# Editing a minibinder against a Rhodobacterales CBS domain protein

We began with an 80-residue helical minibinder, and the first thing to know about it is that it had no convincing way to sit on its target, a CBS domain-containing protein from Rhodobacterales. Every structure and binding outcome you will meet here was computed, and none was measured.

Here is the target: MVIRSVAEAIRGQALARAAPGDSLRQACLAMRAADAAAVAVMTGPRLEGILCETDVIRRGICESRGMDVTQVAEVMTRDPRSIGADAGLAEALDVMLKAGIRHLPVLAAGQVAGILSMRDIPAGYRVMVDRFLAARAGPRPLEERARPH

And here is the starting design: MDKEALAFFQTIYEVKELLKSIKPTPKTKKYLETLEKISDEALEAGREGSFSEFDISKFGLSPEDLEKIRKEAEEEIAKQ

Modelled complex:
Amino acid sequence: MVIRSVAEAIRGQALARAAPGDSLRQACLAMRAADAAAVAVMTGPRLEGILCETDVIRRGICESRGMDVTQVAEVMTRDPRSIGADAGLAEALDVMLKAGIRHLPVLAAGQVAGILSMRDIPAGYRVMVDRFLAARAGPRPLEERARPH
Amino acid sequence: MDKEALAFFQTIYEVKELLKSIKPTPKTKKYLETLEKISDEALEAGREGSFSEFDISKFGLSPEDLEKIRKEAEEEIAKQ
Repeated sequence: MVIRSVAEAIRGQALARAAPGDSLRQACLAMRAADAAAVAVMTGPRLEGILCETDVIRRGICESRGMDVTQVAEVMTRDPRSIGADAGLAEALDVMLKAGIRHLPVLAAGQVAGILSMRDIPAGYRVMVDRFLAARAGPRPLEERARPH
Repeated sequence: MDKEALAFFQTIYEVKELLKSIKPTPKTKKYLETLEKISDEALEAGREGSFSEFDISKFGLSPEDLEKIRKEAEEEIAKQ
């Protein structure tokens, strides 16, 4: 019932990944195959970036980029913020909210273990972290729709 | 980030959620009220810069008490 760690939240997840030289279409196919909204962009074991569905729309489609010829590296977020697998979900959510991102690559023993989506975090953590942030900063400004990562 | 503060609030949140998921009794309702007061006062202590001095024992609960409450709630859930 109560999920405590990032590792627990991504348990059983198939990691969606792409290489920097893959096309946007290849990355979208990897997302579909893993039932994921983002891919970890990797060179071998090294995490180079992250590409989310919204990046494909906003940086690819909206910019009239060809899906078969545009490389993931051209539109991905480089050097993404990550989180350790043994971190708590409140910490992960705090990172996401402060950075304005909805997806975090998860590292275990220095290796990419998965991608934590804000959707993987039980809603009660959102309420608690929002109260914490409001207490430290005063009334929270009206927040726009979720920011792309 | 205050990792210690977030870990504290996560612990309080988790115990409250466990208690909410079992059949309410006067005892569990009192625990929920106490945990909410702890949350509110801890937030105020953080706002004032005094969270490091915050001590839940003044509410009649120790860290050991929180773990006992968690285990009792988990046992009750297992009966459902």

Each mutant carried one edit to the binder and was compared with the working design, meaning the best one up to that point.

## 1. Q10N

The first edit shortened a glutamine in the binder's first helix. With no settled pose, Q10 had no partners we could name. Of the two, the working design and Q10N, the better predicted binder was the working design. The mutant found no pose either. Asparagine keeps the amide but has less reach and suits a helix less well, and either may have mattered.

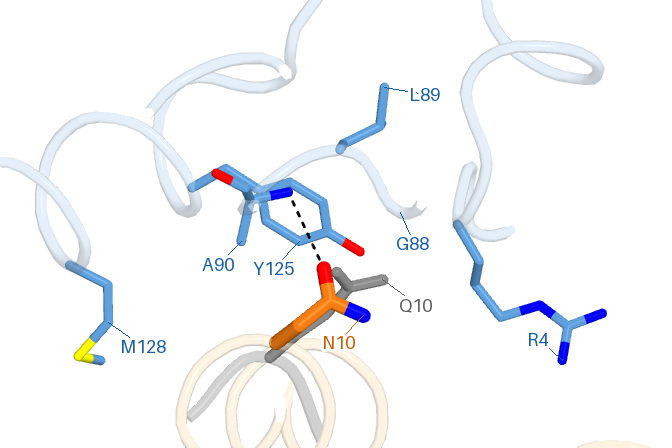
Q10N near target R4, L89, A90 and Y125, with the old side chain gray, the new one orange and target residues blue. The close-ups each come from a single predicted structure, whose polar contacts are dashed; a bond that most other predictions lack is treated as absent in the text.

## 2. Q10V

Next, the same glutamine, its contacts still unknown, became a small, branched valine. The predicted call was reduced binding. The placement stayed uncertain, but both substitutes so far had shortened the side chain, so perhaps length counted here.

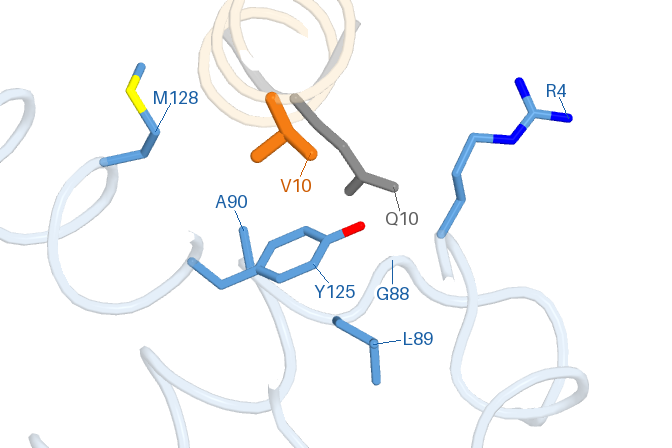
Q10V with target R4, L89, A90 and Y125.

## 3. Y13N

One turn along the helix, a tyrosine with no established partners became asparagine. Y13N was likely a poorer binder than the working design. No reliable pose emerged, so we could only suspect that the large aromatic surface had been useful.

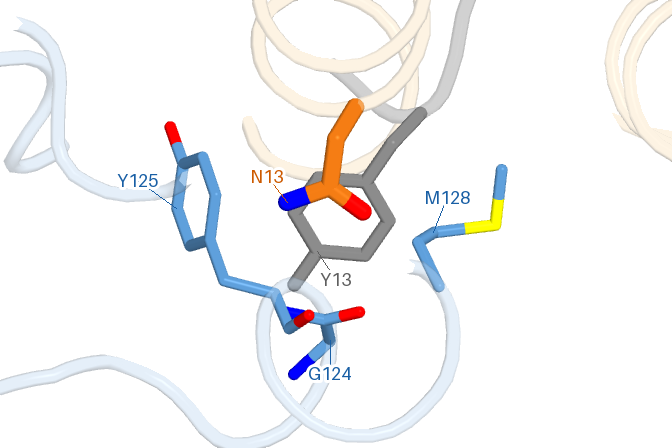
Y13N with target G124, Y125 and M128.

## 4. L6N

Now to L6, also in the first helix and also without assignable contacts. When it became asparagine, predicted binding got worse. The complex remained ill-defined, though a polar amide would be a poor replacement if this leucine needed to be buried.

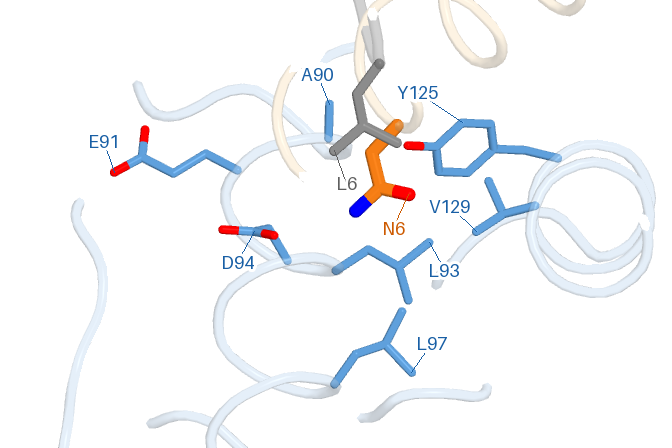
L6N with target A90, L93, D94, L97 and V129.

## 5. E36S

In the second helix, a glutamate with no known target partner became a small, neutral serine. Between the working design and E36S, neither was the better predicted binder. There was still no dependable pose, and the charge seemed to matter little. We kept E36.

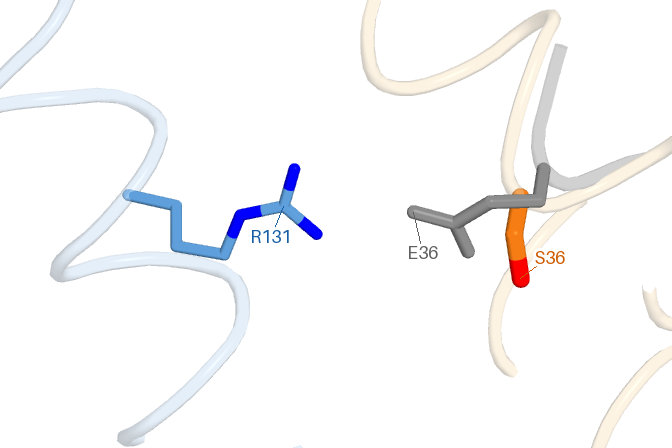
E36S with target R131.

## 6. L6F

Back at L6, whose surroundings were still unsettled, the edit was to phenylalanine. The prediction was weaker binding, again without a trustworthy pose. Since asparagine had also lost, this position may have needed leucine's shape as well as its hydrophobicity.

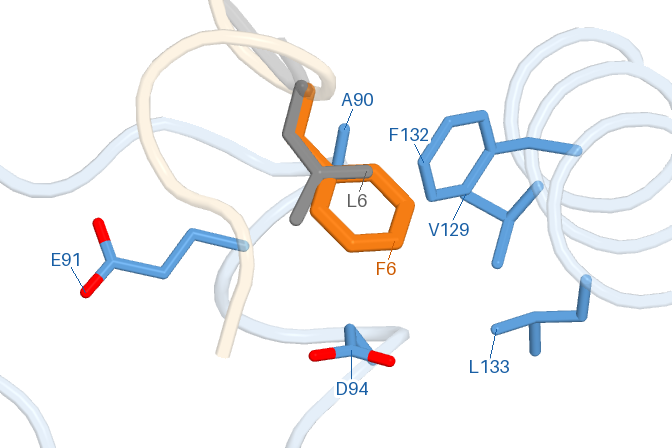
L6F with target A90, D94, V129 and F132.

## 7. L18Y

Farther along the first helix, L18, which we could not place against the target, became a bulkier tyrosine. This mutant was expected to bind less well than the working design. It too lacked a clear pose, leaving no contacts to explain why.

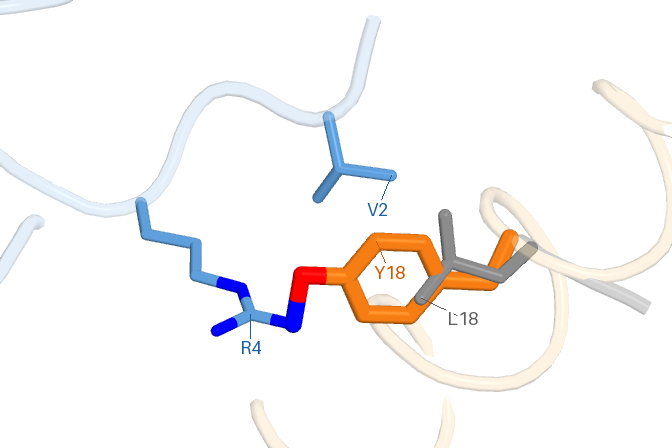
L18Y with target V2 and R4.

## 8. L43K

This edit put a positive charge in the second helix, replacing a leucine with no defined contacts. With L43K, computed binding declined. The pose was unresolved, so the loss of a hydrophobic side chain was only a plausible cause. The starting sequence remained the working design.

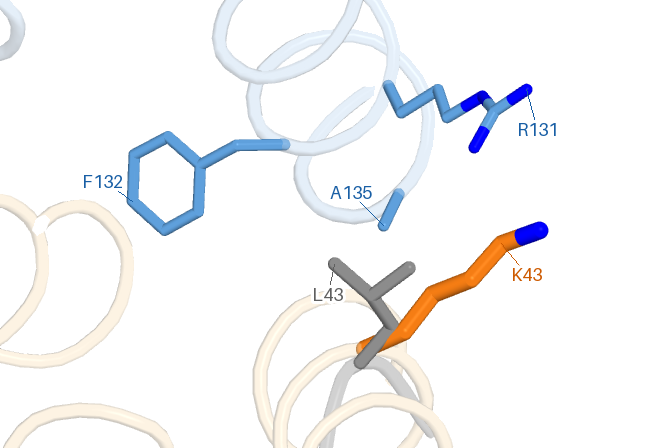
L43K with target R131, F132 and A135.

## 9. G46A

Also in the second helix, a glycine with no identifiable partner gained a methyl group. Of the two designs, G46A was the better predicted binder by a wide margin.

Now we had a credible pose, with A46 resting against the target's F132. Alanine favors a helix much more than glycine does, so the edit probably steadied the helix while giving that aromatic ring a small nonpolar surface to lean on. G46A became the working design.

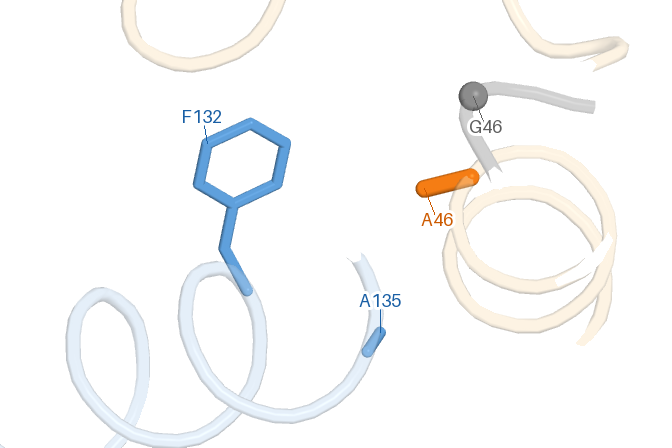
G46A with target F132 and A135.

## 10. L43I

The binder's L43 now lay against the target's R131, and the edit turned it into its isomer, isoleucine. The predicted call was reduced binding. Yet I43 kept R131 and also reached F132, so the contacts did not explain the loss. An extra contact was no guarantee of a better fit, and we kept leucine.

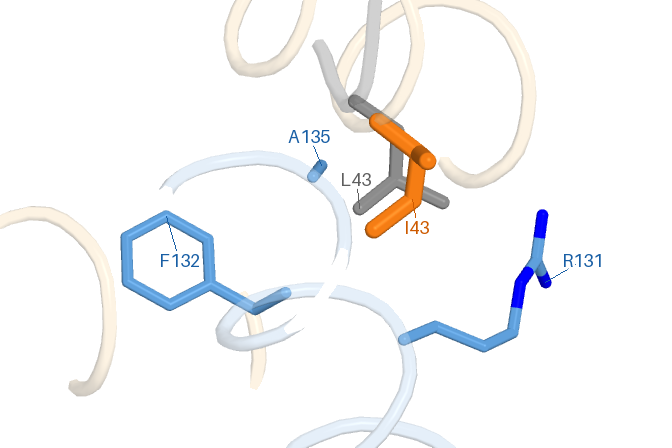
L43I with target R131, F132 and A135.

## 11. D2I

At the start of the first helix, D2 formed salt bridges with the target's K98 and R136 and also packed against R136. The edit swapped it for isoleucine. D2I was likely a far better binder than the working design.

The salt bridges were gone, although I2 still lay along R136. Look at what happened nearby. The binder's L6 left the target's F132 and met L93 and L97. The binder's K3 traded its salt bridge with target E91 for packing on D94, and Q10 lost touch with target G88. The helix seems to have reseated, with better burial of L6 outweighing charge pairs that water may already have weakened. The working design became D2I/G46A.

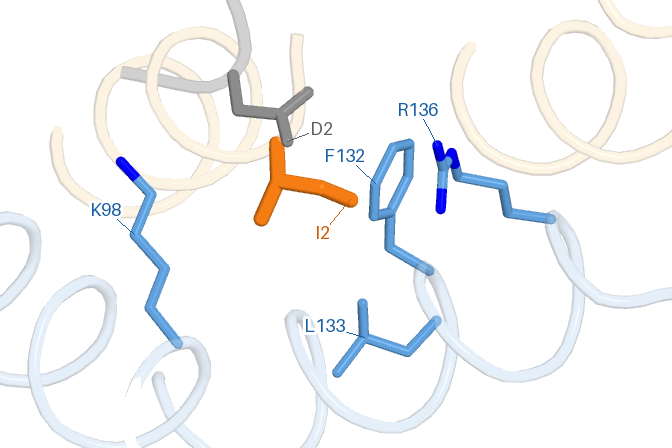
D2I with target K98, F132, L133 and R136.

## 12. A7K

The binder's A7 only grazed the target's A90. When it became lysine, predicted binding stayed about where it was. K7 also just brushed A90, suggesting an edge position where a long side chain could point into solvent. We kept alanine.

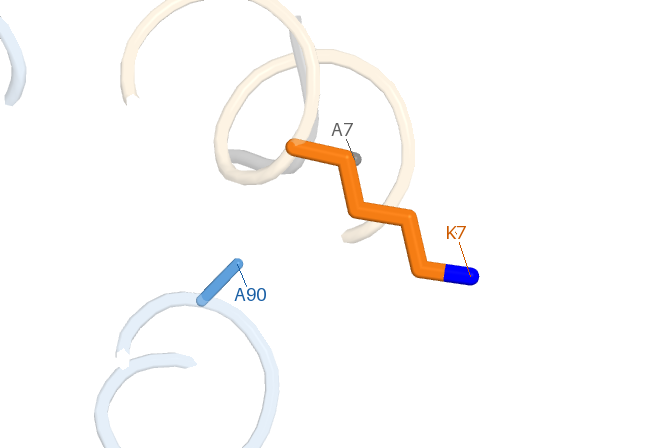
A7K with target A90.

## 13. L43I

Here was L43I again, this time with D2I present and L43 touching both R131 and F132 on the target. Of the two, the better predicted binder was the mutant.

I43 had the same partners, and the differences lay elsewhere. The binder's M1 met target R136, and its Y13 gained a hydrogen bond to the backbone of target I3, while Y13 and K16 both left target M128. So the same edit lost in one background and won in another, perhaps because the branched side chain suited the reseated binder. The working design became D2I/L43I/G46A.

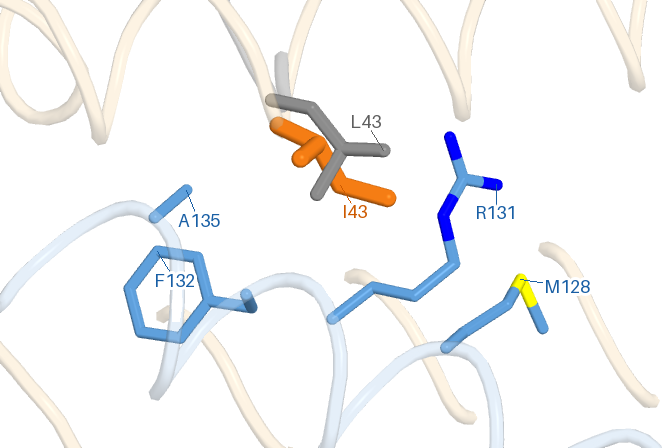
L43I with target M128, R131, F132 and A135.

## 14. Q10V

We returned to Q10V with a pose to read. The binder's Q10 hydrogen-bonded to the backbone of target R4 and A90 and packed against L89, A90 and Y125. The prediction for valine was a large drop in binding. The mutant no longer had a well-defined pose. Valine cannot make those side-chain hydrogen bonds, which probably helped fix the helix in place.

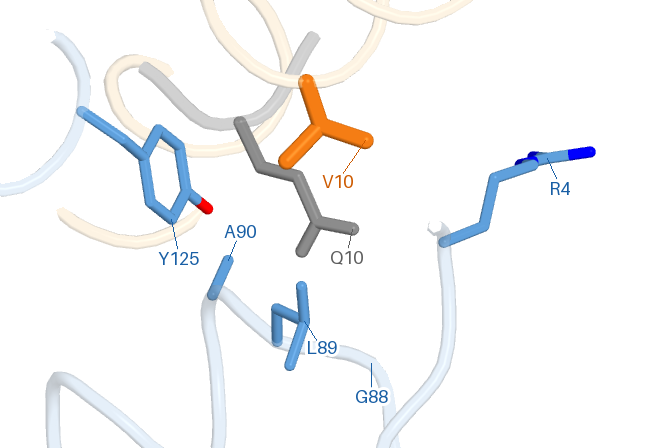
Q10V with target R4, L89, A90 and Y125.

## 15. D40E

In the second helix, D40 formed a salt bridge with the target's R131, and the edit lengthened it to glutamate. D40E was likely on par with the working design. The bridge survived, although the binder's M1 lost target R136 and its I43 lost target F132. The flexible arginine could apparently accommodate either acid. We kept aspartate.

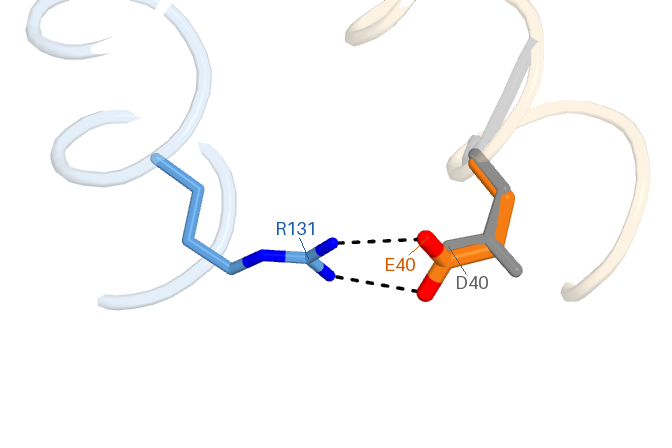
D40E with target R131.

## 16. F9M

The binder's F9 packed among the target's Y125, M128 and F132. When it became methionine, predicted binding got much worse. M9 kept M128 and F132 and picked up V129, but lost Y125, while the binder's M1 slipped off target R136. A flexible chain probably could not replace a flat, rigid ring between aromatic neighbors. F9 stayed.

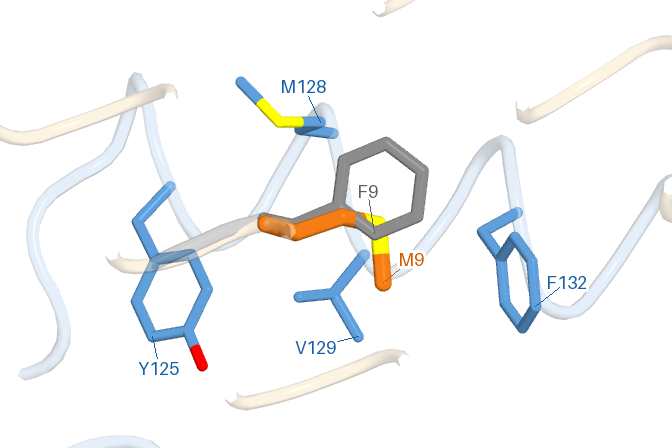
F9M with target Y125, M128, V129 and F132.

## 17. Q10I

This edit put isoleucine in place of Q10, which still bonded to the backbone of target R4 and A90 and lay against L89, A90 and Y125. Of the two, the working design was by far the better predicted binder. As with valine, the pose became uncertain, so a larger hydrophobe was no remedy. Together with the earlier asparagine, this suggested a need for both an amide and glutamine's reach.

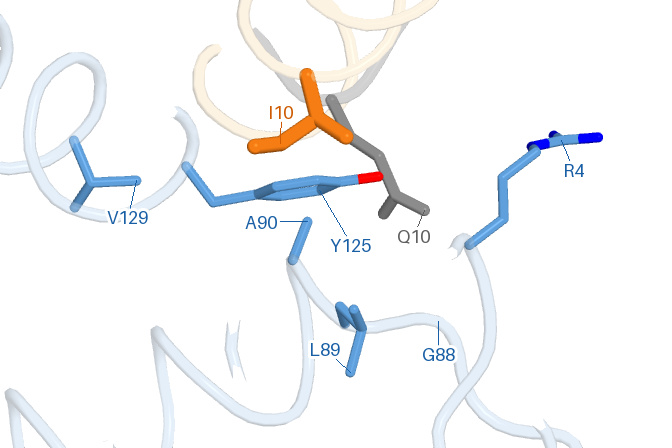
Q10I with target R4, L89, A90 and Y125.

## What this target wants

The best design overall was D2I/L43I/G46A, with a confidently modelled interface and far better predicted binding than the start.

Here is its sequence: MIKEALAFFQTIYEVKELLKSIKPTPKTKKYLETLEKISDEAIEAAREGSFSEFDISKFGLSPEDLEKIRKEAEEEIAKQ

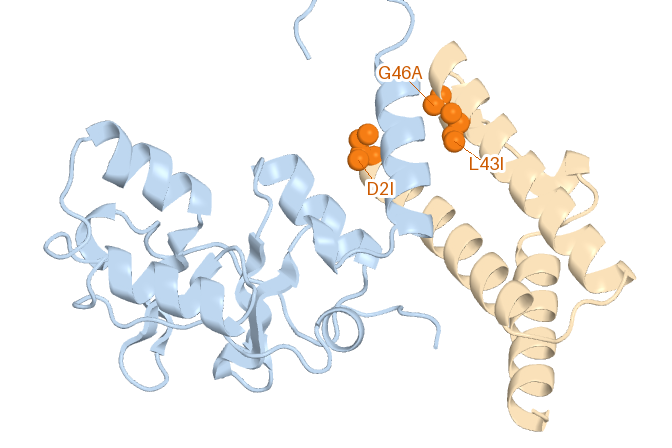
The whole final complex, with the target pale blue, the binder pale orange and the side chains that differ from the start as orange spheres.

So what did the predictions favor? The binder's first helix carried most of the interface. It needed leucine at 6, against the target's A90, L93, L97 and V129, and an aromatic ring at 9, among Y125, M128 and F132. Glutamine at 10 reached the target's backbone at R4 and A90, and tyrosine at 13 lay against V2, P122, G124 and Y125 while bonding to the backbone of I3. At binder position 2, beside the target's R136, isoleucine was preferred to an acid.

The second helix covered the target's R131 and F132. There the predictions favored alanine at 46, either acid at 40, and a hydrophobe at 43, where isoleucine won only once I2 was present. Binder positions 7 and 36 tolerated the one substitution each received.

The predictions argued against glycine at 46, methionine at 9, and shortening or removing the amide side chain at 10. They also disfavored asparagine or phenylalanine at 6, asparagine at 13, tyrosine at 18 and lysine at 43, though that advice is less certain because those edits were judged before the binder had a settled pose.